# Editing a minibinder against an IrrE N-terminal-like domain

The target was an IrrE N-terminal-like domain-containing protein, possibly just one domain of it. Its binding site combined a stretch of strands and loops, rich in aromatic and greasy side chains, with a helical face carrying several acids.

Target sequence: MWLDKYRERYPELTIIEDKNMQEVHKGLYYNSRIFVNPQQNDVEMRCTLAEEIGHHHLTVGNIIKQETVNDRKQEKLARNWGYESLTPLRKIIDAYYEGFTDYYEVADFLEVTEEFLKHSIEYYKGKYGNTVECNGYVIIFRSSIQIIAC

Starting binder, 77 residues: DKKELEESIDEVLDYLYKNRGILSSKQKLKIVLHLVVRLKKAGKKEEAKEFLEEFKKSVKNDEDRKLYESGKKIIES

Modelled complex:
């Protein structure tokens, strides 16, 4: 159902729910195949899938270039792809425009886990510093997020 | 079925070994864990142990160790 939208968007990928995956194994990418552990709920699987698609893009590029990227950076880049994909700044702004300000509410609106949203916010804070302009708004990264119309 | 399982094993092995110099330690361990599950299902527990031990040196942190230890539990179960 929701996976069918992803299969349509990424026709080069084969996306499989694998009931045989161990609990510690949330997702796997290899050779244009993604396996997602169905022991996760749909929101968790969405977050896992976004990261594995990130691994797809990174790995294909590295293989084509015959390029070695250190392990920590590879994992970080794959996660960052997921953050940009599921929680881009414009969607975070949309959530606040709808009146959602609590991380739980925003994460629910964006259909991601609260943990995923928190990590994406830390990613953006690291990327842009304490403030960033987006779509006529200023996002301020403090103990919580503040959004101010310009 | 058994034929699909063997083909899956062959595909995983081919990809892993062709790209092991480019893949991260975590990705290699995830692929190895995937391989171990399939080898055990195919009744090839000793091969699973051999492959898992080959990639033990790829363990660099606690997340990697959890993947490796999960593979051991599967083989021993």
């Amino acid at each position: 159902m929701w996976l069918d939208k992803y299969r349509e968007r990424y026709p080069e990928l084969t996306i499989i729910e694998d009931k045989n995956m161990q609990e510690v194994h949330k997702g796997l990418y290899y050779n244009s195949r993604i396996f997602v552990n169905p022991q996760q709920n749909d929101v968790e699987m969405r977050c896992t899938l976004a990261e594995e698609i990130g691994h797809h893009h990174l790995t294909v590029g590295n293989i084509i270039k015959q390029e070695t990227v250190n392990d920590r950076k590879q994992e970080k880049l794959a996660r960052n792809w997921g953050y940009e994909s599921l929680t881009p700044l414009r969607k975070i702004i949309d959530a606040y425009y709808e009146g959602f300000t609590d991380y739980y509410e925003v994460a629910d609106f964006l259909e991601v886990t609260e943990e995923f949203l928190k990590h994406s916010i830390e990613y953006y804070k690291g990327k842009y510093g304490n403030t960033v302009e987006c779509n006529g708004y200023v996002i301020i990264f403090r103990s919580s997020i503040q959004i101010i119309a310009c | 079925d058994k034929k699909e399982l063997e083909e899956s094993i062959d595909e995983v092995l081919d990809y892993l070994y062709k790209n092991r110099g480019i893949l991260s330690s975590k990705q290699k361990l995830k692929i190895v864990l995937h391989l171990v599950v399939r080898l055990k299902k195919a009744g090839k527990k000793e091969e699973a142990k051999e492959f898992l031990e080959e990639f033990k040196k790829s363990v660099k942190n606690d997340e990697d160790r959890k993947l490796y230890e999960s593979g051991k539990k599967i083989i021993e179960s």

All structures and binding outcomes here were computed, and none was measured.

In the starting model, the binder's first two helices lay against target Y30 and its neighbours, while the loop between them sat near target D71, Q74 and E75. Its fourth helix met target Q22 and V24. A script chose the edits, applying each set to the running best.

## Y15→W / N19→M / H34→G

The Y15→W / N19→M / H34→G change seemed to hurt predicted binding badly. Binder Y15 had rested on target Y30 and N31, binder N19 on target I63, and binder H34 on target L28 and F35. The variant found no reliable placement. Glycine removes a packing surface and loosens helices, but the blame could not be divided among the edits.

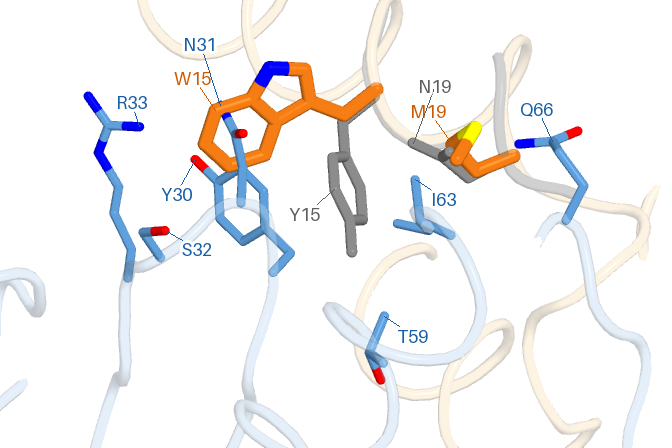
Y15→W and N19→M laid onto the earlier pose near target Y30, N31 and I63, with old side chains gray, new ones orange and target residues blue. Dashes in these pictures mark polar contacts in a single prediction; the description keeps to bonds found in a majority of the models.

## S24→K

Given S24→K, the binder was expected to bind far worse. The loop serine had nestled against target D71 and Q74 and hydrogen-bonded to target E75. With lysine, no convincing complex formed. A positive charge looks attractive beside acids, but this spot probably needed a short hydrogen-bonding side chain.

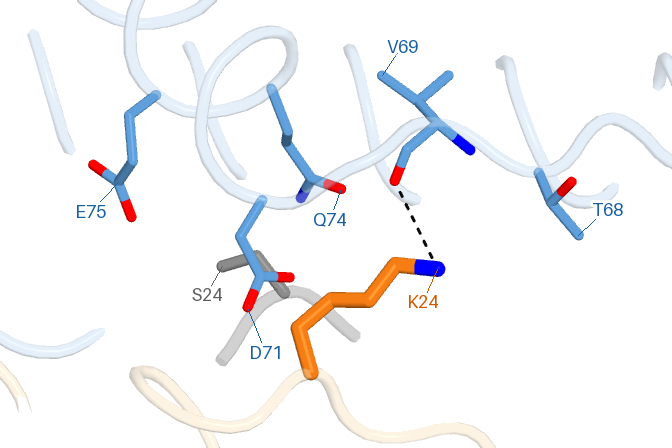
S24→K beside target D71, Q74 and E75.

## N19→S / Q27→L / V37→A

Against the running best, N19→S / Q27→L / V37→A lost heavily on predicted binding. Binder N19 had touched target I63, binder Q27 had hydrogen-bonded to target H55 and E75, and binder V37 had no lasting partner. The variant could not be placed with confidence. Leucine cannot make glutamine's side-chain hydrogen bonds, so Q27→L was a plausible but unisolated cause.

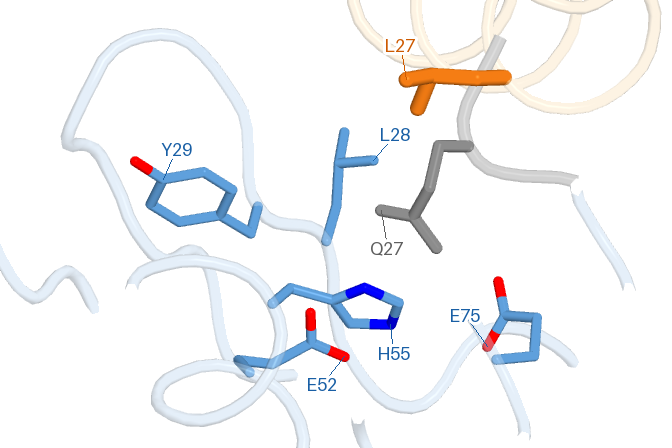
Q27→L near target E52, H55 and E75.

## D10→A

The D10→A change appeared to help predicted binding, and it became the running best. Neither side chain kept up contact with the target, so the interface did not explain the gain. Alanine may have steadied the first helix, or shedding a negative charge may have suited the acidic site.

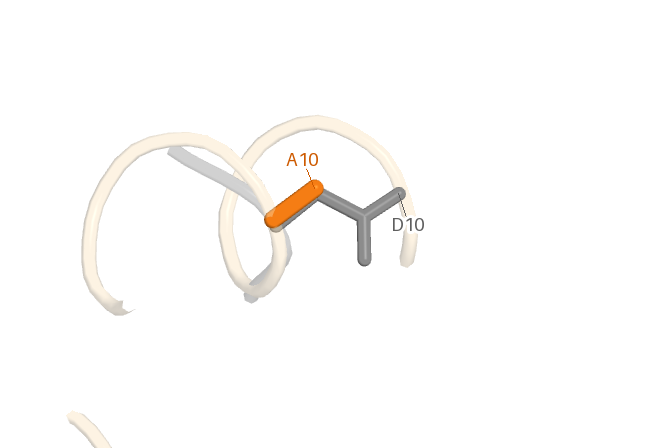
D10→A, with no target residue close enough to draw.

## I31→A

With I31→A, the binder was predicted to bind much more weakly. The isoleucine had packed against target Y30, whereas alanine only grazed target L28. The smaller side chain likely left a gap beside the tyrosine ring.

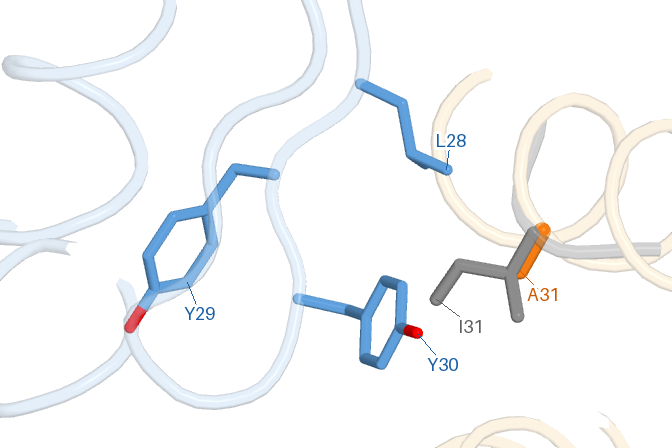
I31→A beside target L28, Y29 and Y30.

## L33→Y

Between L33→Y and the running best, the prediction strongly favored the running best. Tyrosine kept leucine's contact with target H25 and added target Q22. Elsewhere, binder E11 and H34 left target Y30, and binder K60 lost its salt bridge to target D71. The bulky ring may have nudged the binder out of its better seating.

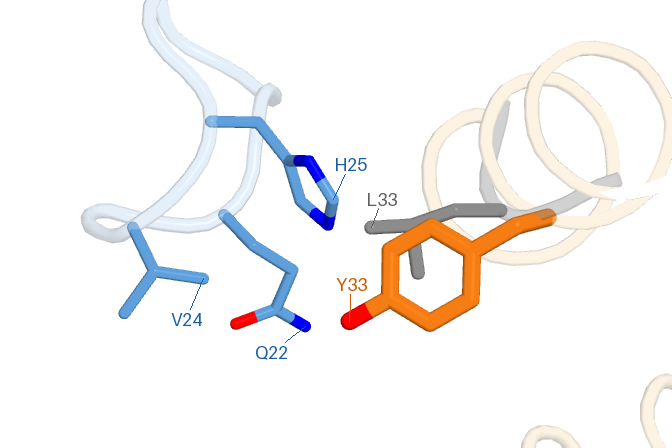
L33→Y near target Q22, V24 and H25.

## E11→R / S25→W / H34→N

The E11→R / S25→W / H34→N change looked very damaging to modelled binding. Binder E11 had formed a salt bridge with target R33, binder S25 had hydrogen-bonded to target D71, and binder H34 had covered target L28, Y30 and F35. No dependable pose remained. Charge repulsion, crowding and the loss of a ring could each have contributed.

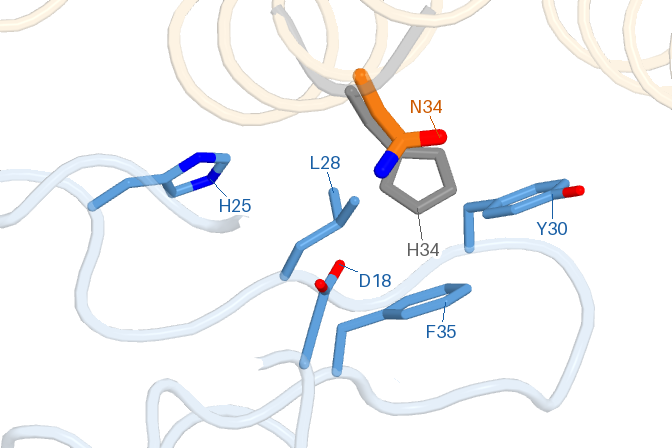
H34→N near target L28, Y30 and F35.

## K26→S / H34→L / I74→V

A binder carrying K26→S / H34→L / I74→V was expected to bind far worse. Serine gave up lysine's salt bridge to target E75 and hardly reached it. Leucine kept histidine's contacts with target L28 and Y30 but missed F35, while valine still met target Q22. The thinner packing at binder positions 26 and 34 was suspect, though neither edit was tested alone.

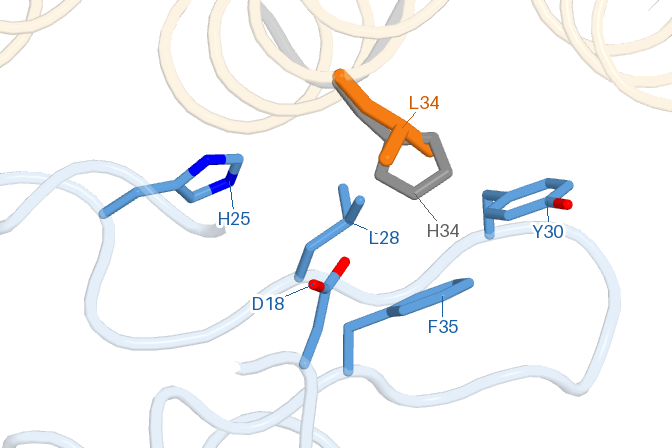
H34→L near target L28, Y30 and F35.

## R38→A

R38→A against the running best was roughly a tie in predicted binding, and the edit was not kept. Alanine dropped arginine's salt bridge to target D18, and binder E11 and H34 slipped off target Y30. The bridge apparently added little, as is common for charge pairs exposed to water.

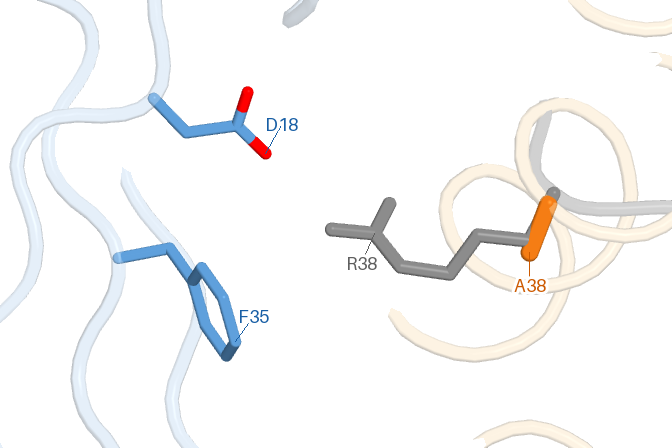
R38→A near target D18 and F35.

## I22→Y

The I22→Y change seemed to improve predicted binding, and it joined D10→A in the running best. Isoleucine had packed against target N62, I63 and Q66. Tyrosine kept these and reached target E67, while a backbone hydrogen bond switched from target Q74 to N62. Binder Q27 also gained hydrogen bonds to target T59 and Q74. A broad ring with a polar tip plausibly suited this partly polar surface.

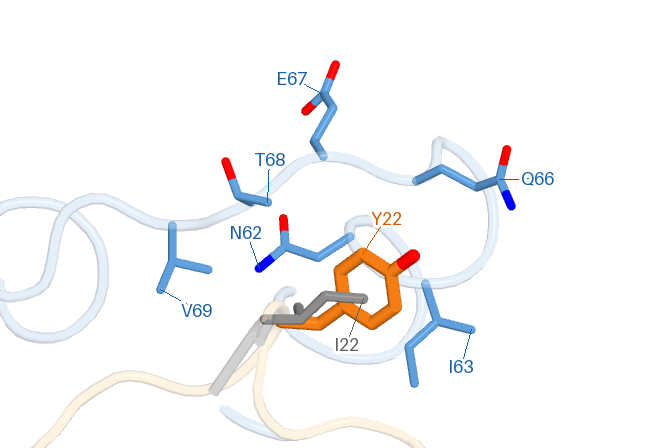
I22→Y beside target N62, I63, Q66 and E67.

## Y15→H / N19→Y / L33→K

Given Y15→H / N19→Y / L33→K, the binder was predicted to bind much worse. The original residues had touched target Y30 and N31, I63, and H25, respectively, and the variant had no trustworthy pose. Binder Y15 and N19 were only ever edited in groups, so their individual importance stayed uncertain.

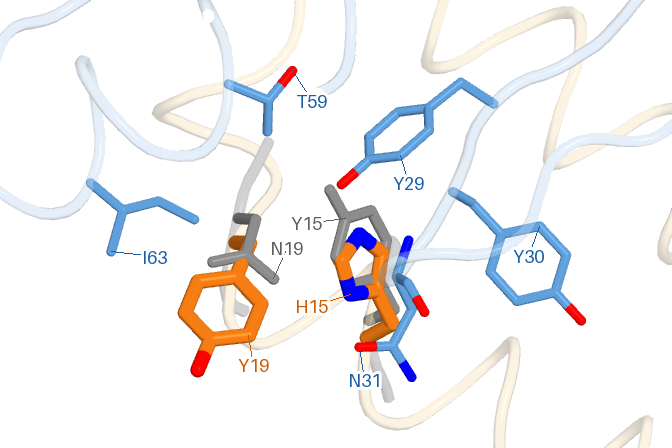
Y15→H and N19→Y near target Y30, N31 and I63.

## K26→M

K26→M and the running best came out about level in modelled binding, so lysine stayed. Both side chains lay against target E75, though nearby hydrogen bonds reshuffled. In this background, a long side chain seemed sufficient even without a charge.

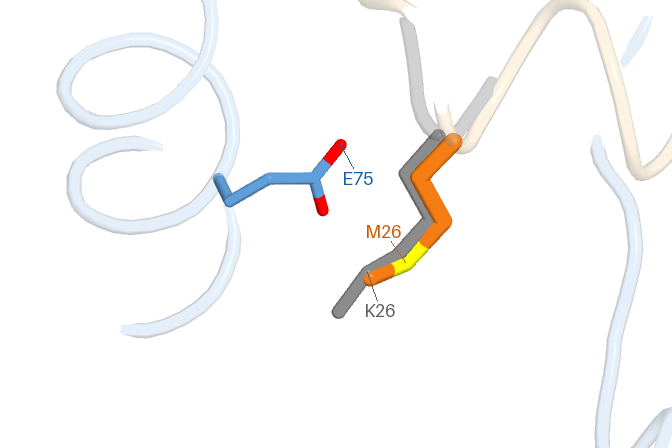
K26→M beside target E75.

## H34→E

The H34→E change appeared to harm predicted binding severely. Histidine had packed against target L28 and F35, and glutamate left no credible complex. Burying a charge on that greasy patch would be costly. Every design that replaced this histidine fared far worse, consistent with a need for its flat ring, though only this one isolated the position.

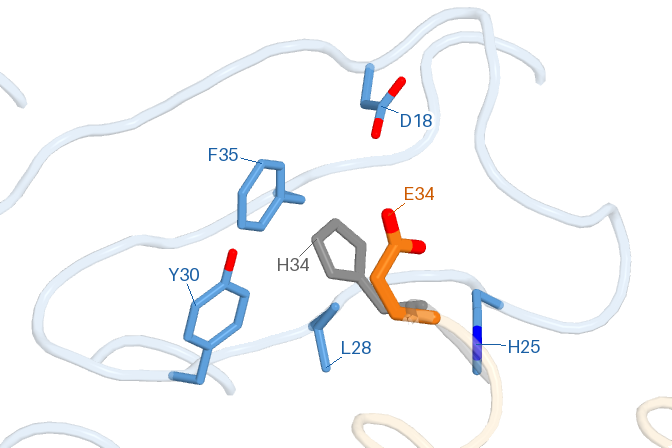
H34→E near target L28, Y30 and F35.

## Y22→R / K41→H / K60→R

With Y22→R / K41→H / K60→R, the binder was expected to bind worse. Arginine at binder position 22 lost the tyrosine's packing on target N62, I63, Q66 and E67, making only a backbone hydrogen bond to target Q74. Binder H41 skimmed target N20, as lysine had, and binder R60 turned a faint contact with target D71 into a salt bridge. The lost packing may have outweighed that bridge.

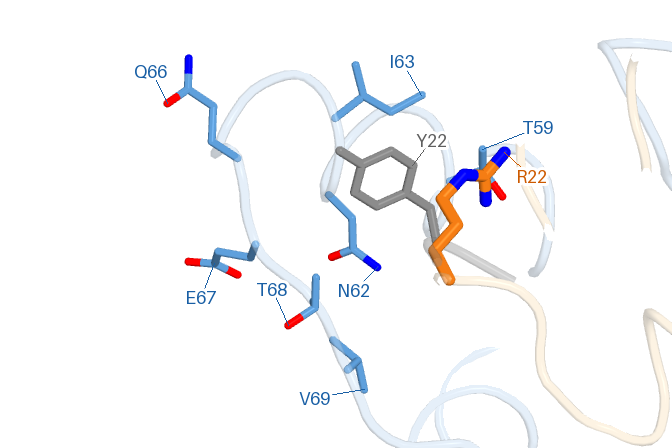
Y22→R near target N62, I63, Q66 and E67.

## I31→Y

For I31→Y versus the running best, predicted binding favored the running best by a wide margin. Isoleucine had sat against target Y30, and the tyrosine variant never settled into a clear pose. Since alanine also fared badly, this space probably called for a medium-sized hydrophobic side chain.

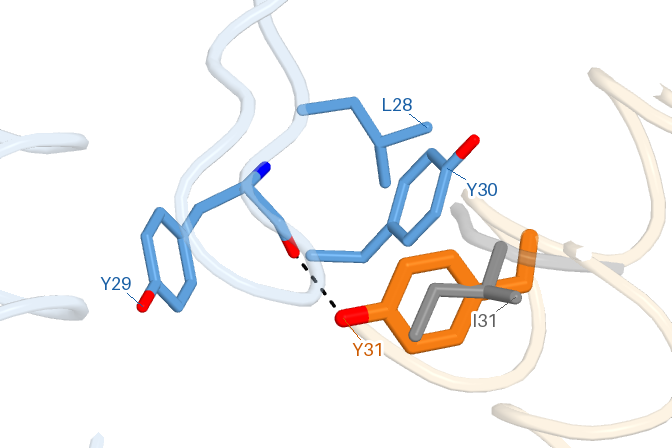
I31→Y beside target L28, Y29 and Y30.

## E11→D / L33→A / I74→V

The E11→D / L33→A / I74→V change seemed to help predicted binding, and all three edits were kept. Aspartate lost glutamate's hydrogen bond to target N31 and salt bridge to target R33. Alanine only brushed target H25, where leucine had packed, and valine stayed on target Q22. Meanwhile, binder Y22 shifted onto target I64 and K65, and binder S24 gained a backbone hydrogen bond to target Q74. Shorter side chains may have let the binder reseat, but no single edit could be credited.

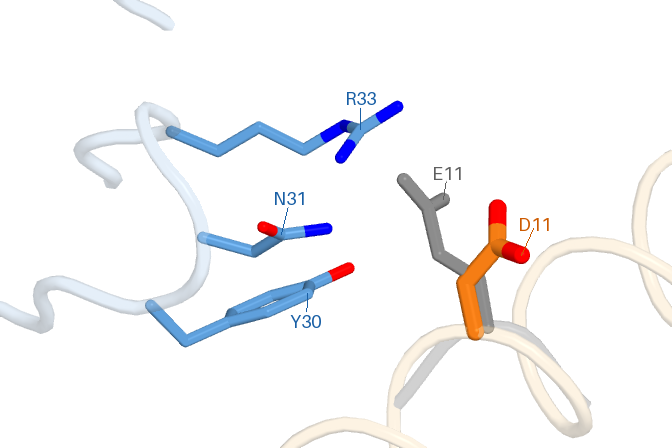
E11→D near target Y30, N31 and R33.

## What this target wants from a binder

The overall best design carried D10→A / E11→D / I22→Y / L33→A / I74→V. It was predicted to bind far better than the start, with a confidently modelled interface.

Final sequence: DKKELEESIADVLDYLYKNRGYLSSKQKLKIVAHLVVRLKKAGKKEEAKEFLEEFKKSVKNDEDRKLYESGKKVIES

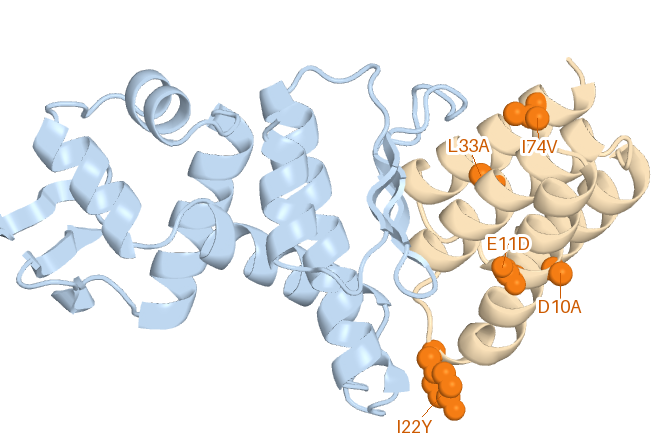
The final complex, with the target pale blue, the binder pale orange and side chains that differ from the start as orange spheres.

On the target's L28, Y30 and F35 patch, the predictions favored a medium-sized hydrophobic residue at binder position 31 and histidine at 34. Binder V12 and Y15 completed the packing around target Y30. Near target D71, Q74 and E75, they favored a small serine at binder position 24, with tyrosine at 22 covering the adjacent surface. Binder S25, Q27 and K30 supplied further polar contacts, though none was tested alone.

Away from the interface, alanine was preferred to aspartate at binder position 10. The charges at binder positions 26 and 38 looked dispensable. The predictions argued against lysine at 24, a much smaller or larger residue at 31, a bulky ring at 33 and an acid at 34.